Q: The target is ubiquitin-conjugating enzyme E2 S, and the site mixes greasy and charged helical residues with an acidic loop. How does a nanobody cover the hydrophobic parts while finding partners for the polar ones?

Target: MASAGTMSNNVENLSPQIIRGVVKEMQDLVNNPPEGIKVQINEEDVTDIQAFIDGPAGTPYVGGLFKVKLTLGKGFPTEPPKAYFLTKIFHPNVAANGEICVNTLKKDWKSDLGIKHILLTIKCLLIVPNAESALNEEAGKLLLEHYDDYSQRAKMMTEIHAQVRKLYFKYTVIQ

Starting nanobody: DVQLQASGGGSVQAGGSLRLSCVASQNNLTIFMAGWYRQVPGSQRERVALILADIIKYAGSVEGRFTISRDNAKNSIYLQMNNLKPEDSAVYYCRALMDGYYWGQGTQVTVSS

A: Every structure and outcome here is computed, with no assay behind it. Numbering runs sequentially along each chain, without an antibody scheme. At the start, binder F32, L52, A53, D54 and I55 face the target helix spanning R20 to V30, while binder R47, R95 and Y101 meet the acidic loop around E43 and E44. Each mutant is made from, and compared with, the best design so far, called the template.

Q: Should I expect K57F/Y101H to leave binding intact, or change it?

A: Change it, for the worse, by prediction. Binder K57 has no lasting contact, but Y101 lies against target V11 and E43 to D45 and hydrogen-bonds to the loop's backbone. The mutant has no reliable pose. Histidine may be too short for those bonds, though the edits aren't separated.

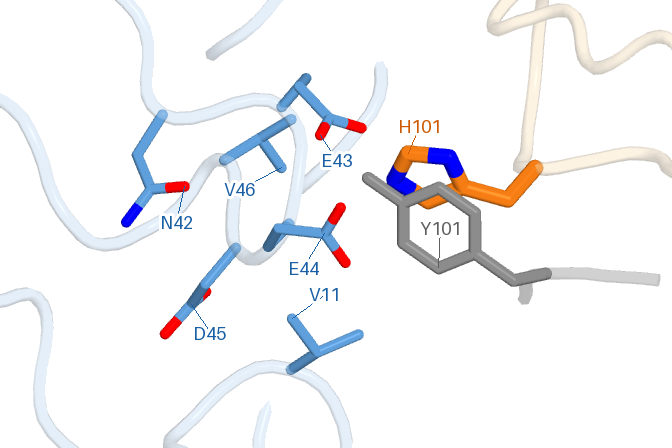
Y101H near target V11 and N42 to V46, with the old side chain gray, the new one orange and target residues blue. The close-ups each come from a single predicted structure, whose polar contacts are dashed; the text goes by what most predictions agree on, which may be fewer bonds.

Q: Does F32W/I55M compromise binding relative to the template?

A: Yes, it is predicted to. In the template, binder F32 rests on target R20 and I55 on V30. A larger ring or a longer chain could crowd the helix, but the mutant's placement is too uncertain to tell.

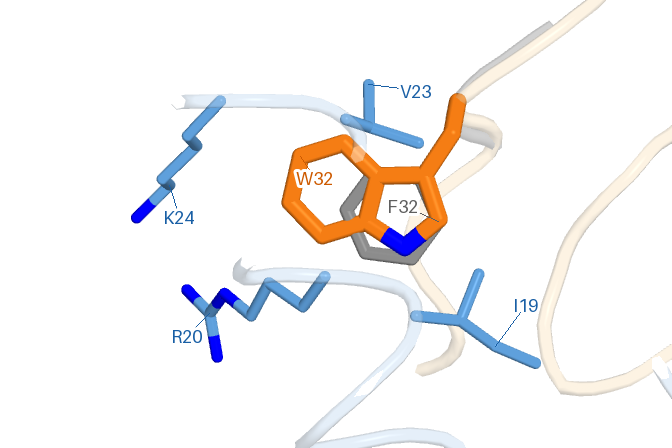
F32W, overlaid on the template's pose, beside target I19, R20, V23 and K24.

Q: Would the binder bind better or worse after F32T/L97P?

A: Worse, the model suggests, and it finds no dependable pose. Threonine offers target R20 less hydrophobic surface than phenylalanine does. Proline replaces the leucine touching target V46 and restricts the CDR3 backbone. Either could be responsible.

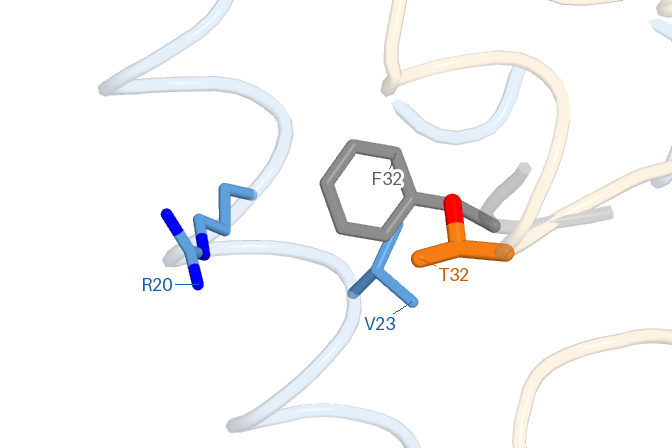
F32T, overlaid on the template's pose, beside target R20 and V23.

Q: I'm curious whether R95H/Y101D holds the target more firmly.

A: No, less firmly, as modelled, with no trustworthy pose. Binder R95 forms a salt bridge to target E44, which a short, mostly neutral histidine is unlikely to preserve. Aspartate also puts negative charge where Y101 meets the acidic loop. The starting design remains the template.

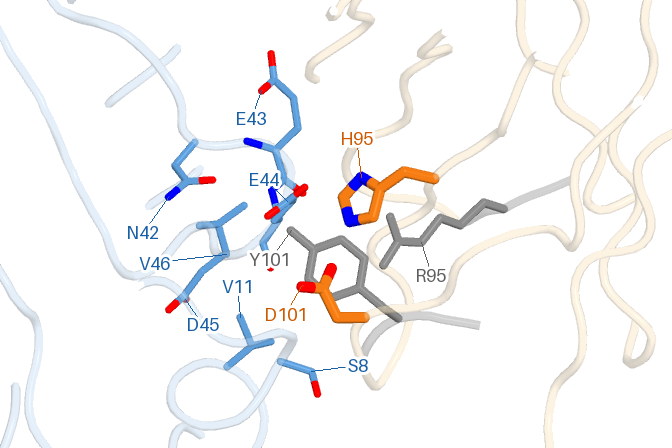
R95H and Y101D near target V11 and N42 to V46.

Q: How does binding shift, if at all, with F32L?

A: It shifts sharply upward in the prediction. Binder F32 touches only target R20, whereas leucine reaches I19, R20 and V23. Binder L52 also gains contact with target Q27, and D54 a hydrogen bond to N31. A branched aliphatic chain seems to fit this helical surface better than a flat ring. This mutant becomes the template.

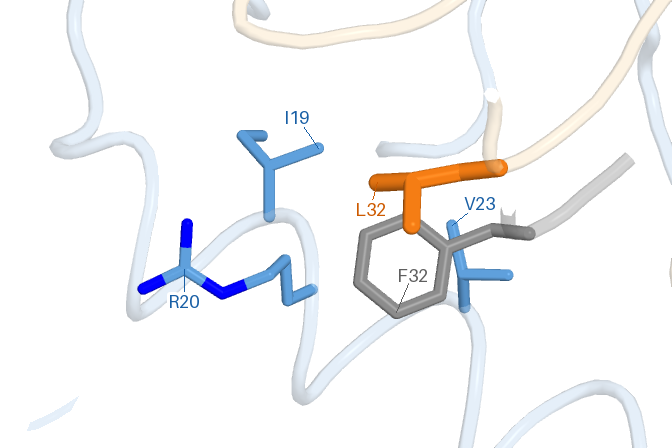
F32L beside target I19, R20 and V23.

Q: Should I expect D54E/R95S to preserve binding, or change it?

A: Change it, much for the worse, according to the model. Binder D54 hydrogen-bonds to target Q27 and N31, and glutamate lengthens that side chain by a carbon. Serine cannot replace R95's salt bridge to target E44. Two polar anchors may be disturbed at once, but no credible pose is available to confirm it.

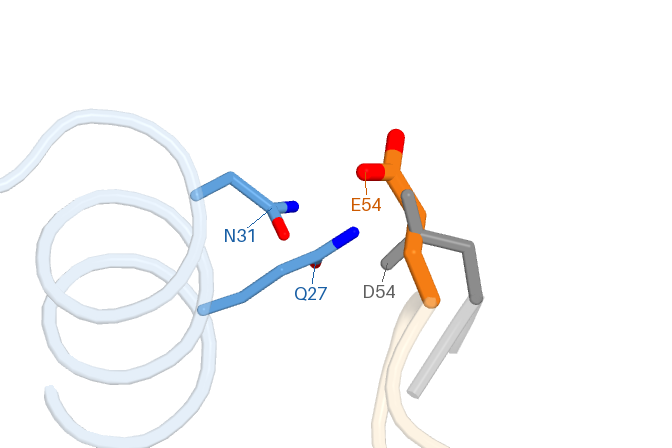
D54E, overlaid on the template's pose, near target Q27 and N31.

Q: Does Y101F compromise binding?

A: Yes, severely, in the computed comparison. Binder Y101 sits against target M7, V11 and E43 to D45, and hydrogen-bonds to the backbone of E43, D45 and V46. Phenylalanine keeps the ring and drops only the hydroxyl, yet the pose becomes unreliable. The hydroxyl's bonds therefore seem central to holding this loop.

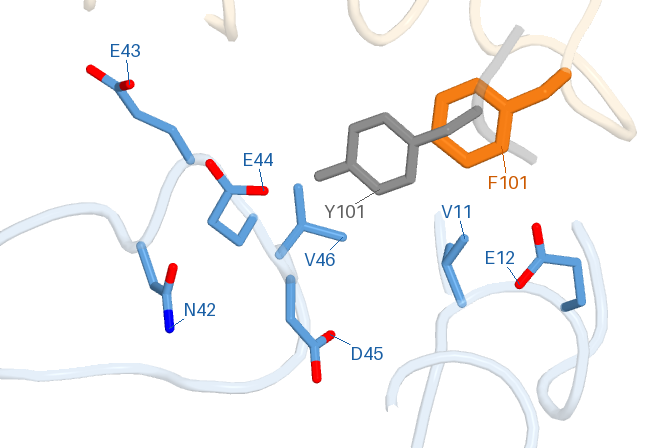
Y101F near target V11, E12 and N42 to V46.

Q: Would binding be better or worse after K57I?

A: Neither, it should be similar. Binder K57 has no steady partner, while isoleucine touches target I174, near the chain's end. Binder Y37 also settles against target E43. These additions apparently count for little, and the template keeps K57.

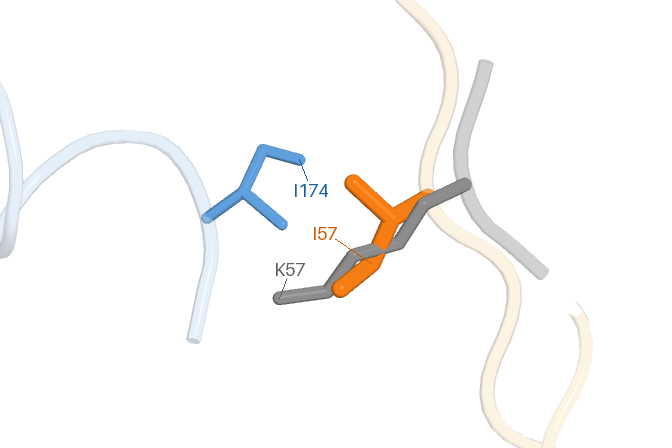
K57I beside target I174.

Q: Does T30E/D99G leave the target bound more firmly?

A: Yes, more firmly, by prediction. Binder T30 has no regular contact, but E30 forms a salt bridge with target R20, a natural match of charges. D99 leans on target P16; glycine only grazes V11 and P16, while binder L29 moves against P16. Some contacts go, including binder D54's bond to target N31 and L32's contact with V23. The salt bridge plausibly helps, though neither edit appears alone. Both enter the template.

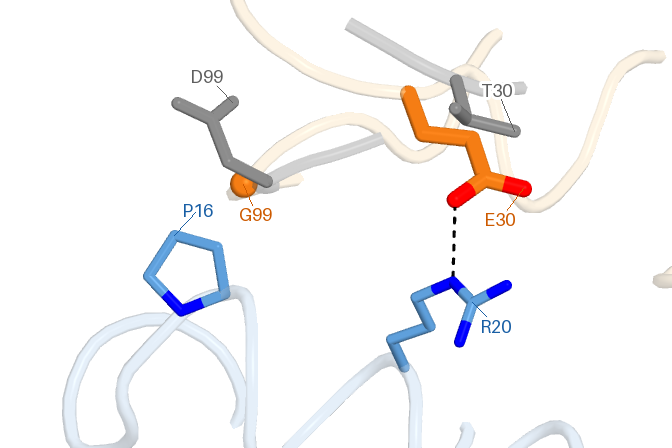
T30E and D99G near target P16 and R20.

Q: Can you tell me how binding shifts with A53L?

A: It isn't expected to shift appreciably. Binder A53 touches target Q27, and leucine meets V23 and K24 instead. That looks like an even trade, so the template keeps alanine.

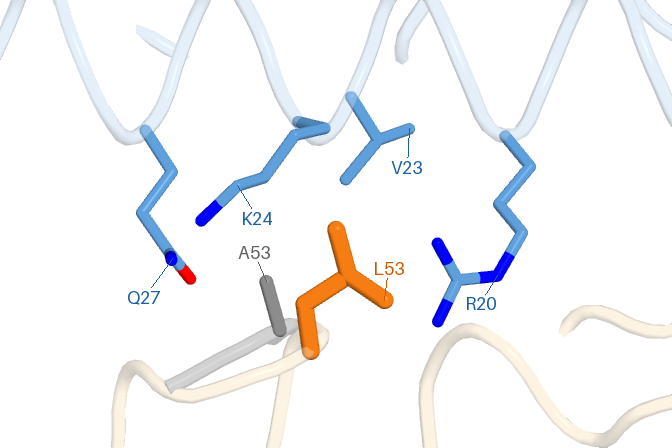
A53L beside target R20, V23, K24 and Q27.

Q: Should I expect L97F/Y101L to leave binding as it is, or change it?

A: Change it, with a large predicted loss and no convincing pose. Binder L97 contacts target V46, where phenylalanine would need more room. Leucine at 101 has no hydroxyl for the target's loop backbone, a deficit that Y101F suggests could be enough by itself.

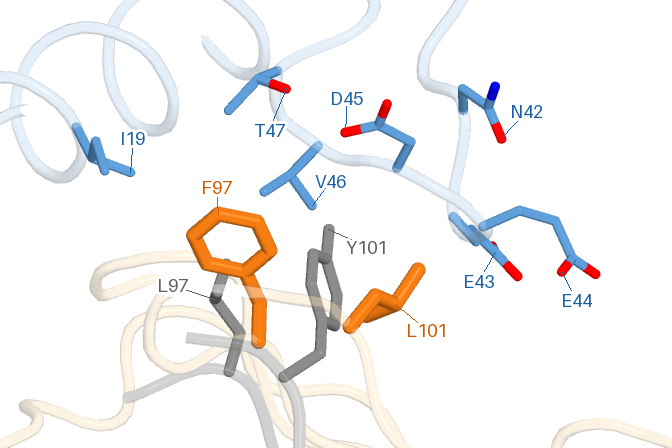
L97F and Y101L near target I19 and N42 to T47.

Q: Does K57M/L97A compromise binding relative to the template?

A: Yes, heavily, the model indicates, and the pose is unresolved. Binder K57 has no stable contact and tolerates isoleucine, so suspicion falls on L97A, which shortens the side chain covering target V46. That remains an inference from a double mutant.

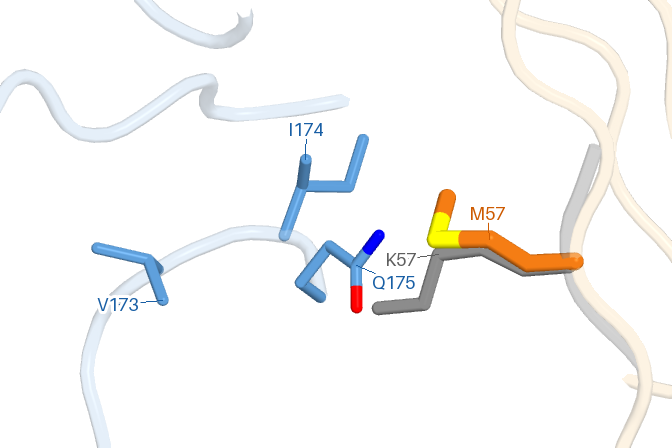
K57M, overlaid on the template's pose, near target V173, I174 and Q175.

Q: Would the binder do better or worse with M33A/D54Q?

A: Much worse, in the model. Binder M33 only brushes target E43, and alanine has no steady contact. D54 hydrogen-bonds to target Q27, while glutamine scarcely reaches it. The loop contacts rearrange too: binder Y37 and R47 engage target E44, and Y101 loses E43. Both anchoring regions appear affected, and the blame can't be divided.

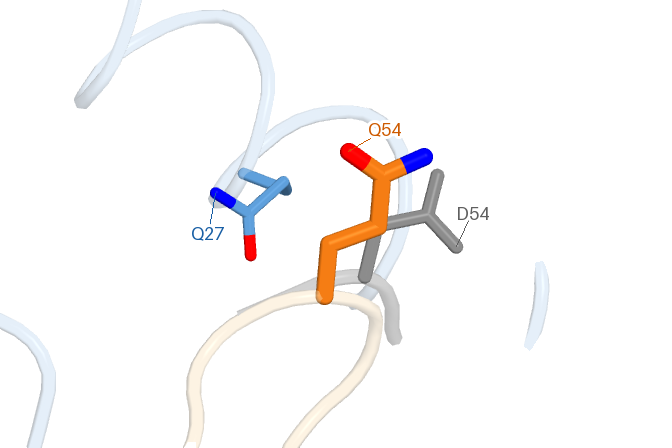
D54Q beside target Q27.

Q: I'm curious whether I55V/G100R gives a firmer hold on the target.

A: Yes, a firmer one is predicted. Binder I55 lies on target Q27 and V30, whereas valine just skims V30. G100 hardly touches target V11, but arginine hydrogen-bonds to the backbone of V11 and L14 and lies along E12 and P16. Binder L32 regains target V23 and L97 adds I19, though L29 leaves P16. Arginine's reach and hydrogen-bond donors are the likelier cause, without being isolated. Both edits join the template.

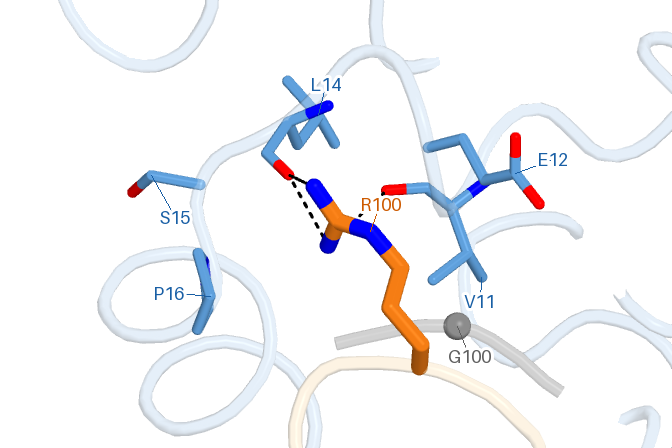
G100R near target V11, E12, L14, S15 and P16.

Q: How, if at all, does binding shift with L50N/Y101D?

A: It shifts far downward, as computed. Binder position 50 touches target E43 as either residue. Aspartate at 101, however, gives up all of tyrosine's loop contacts and touches only target M7, probably being too short and repelled by the acids. A new salt bridge from binder K57 to target E43 doesn't make up the loss.

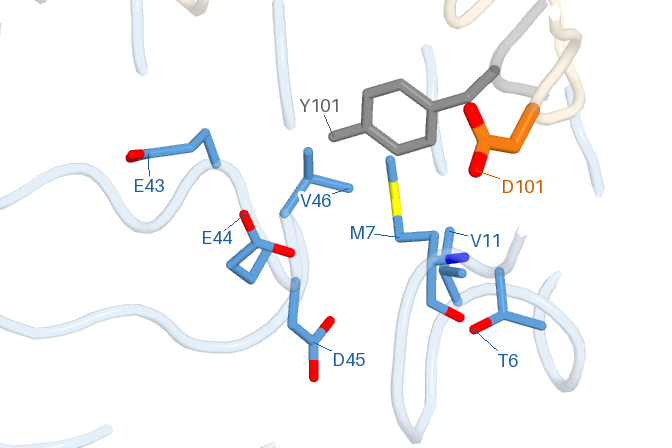
Y101D near target M7, V11 and E43 to V46.

Q: Should I expect L32P/A53H to keep binding intact, or change it?

A: Change it, for the worse, the prediction says. Proline at 32 keeps target R20 and V23 but loses I19. Histidine at 53 adds target V23 and K24 to alanine's Q27 contact. Elsewhere, binder E30 loses a salt bridge that the template makes to target K24, and R100 loses both backbone bonds. Proline may reshape CDR1, though histidine could contribute.

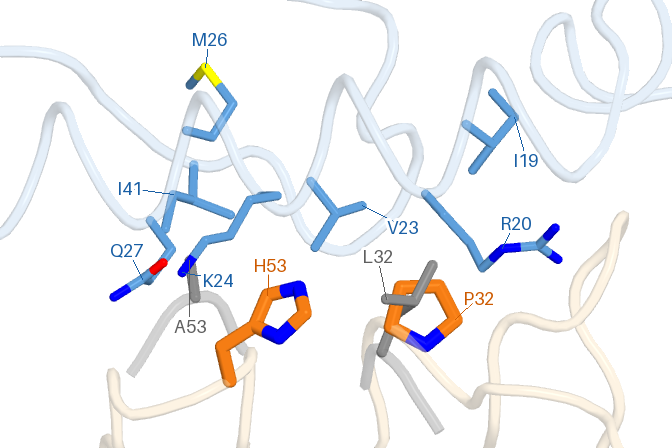
L32P and A53H near target I19, R20, V23, K24 and Q27.

Q: Does M33Q compromise binding?

A: Yes, it is expected to. Binder M33 rests against target E43, and glutamine hydrogen-bonds to that residue's backbone instead. Binder Y37 and R47 pick up target E44, as they do with M33A/D54Q, while E30 loses K24, L52 loses I41 and A53 loses Q27. The new bond seems to come at the cost of the fit along the helix, so methionine stays.

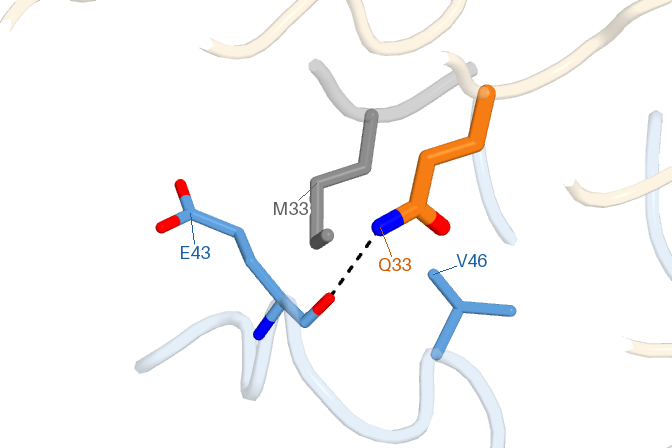
M33Q beside target E43 and V46.

Q: Which design comes out best overall?

A: The one carrying T30E/F32L/I55V/D99G/G100R. It is predicted to bind far better than the start, with a confidently modelled interface.

Final nanobody: DVQLQASGGGSVQAGGSLRLSCVASQNNLEILMAGWYRQVPGSQRERVALILADVIKYAGSVEGRFTISRDNAKNSIYLQMNNLKPEDSAVYYCRALMGRYYWGQGTQVTVSS

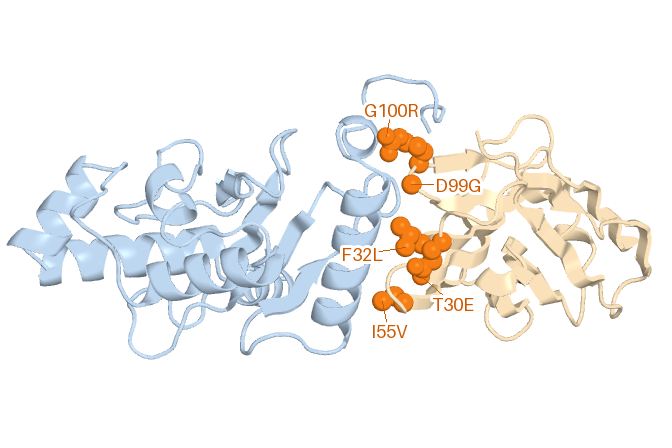
The final complex, with the target pale blue, the binder pale orange and side chains that differ from the start as orange spheres.

Q: What does this target want from a binder?

A: At the acidic loop, the predictions favor binder Y101, whose hydroxyl appears essential for holding the target's backbone, with R47 and R95 pairing with target E43 and E44. They favor hydrophobic side chains nearby: M33 and L50 against target E43, L52 on I41 and V46, and L97 on I19 and V46.

Along the helix, they favor binder L32 on target I19, R20 and V23, an acid at 30 for R20 and K24, and the short D54 for Q27. A long hydrogen-bond donor, R100, suits the target backbone at V11 and L14. The preferences at 30, 54, 95, 97 and 100 rest on paired edits and are less certain.

The predictions argue against replacing Y101, especially with an acid, against glutamine at 33, and more tentatively against lengthening D54 or putting proline at 32 or 97. Extra hydrophobic contact at 53 or 57 brings no clear computed gain.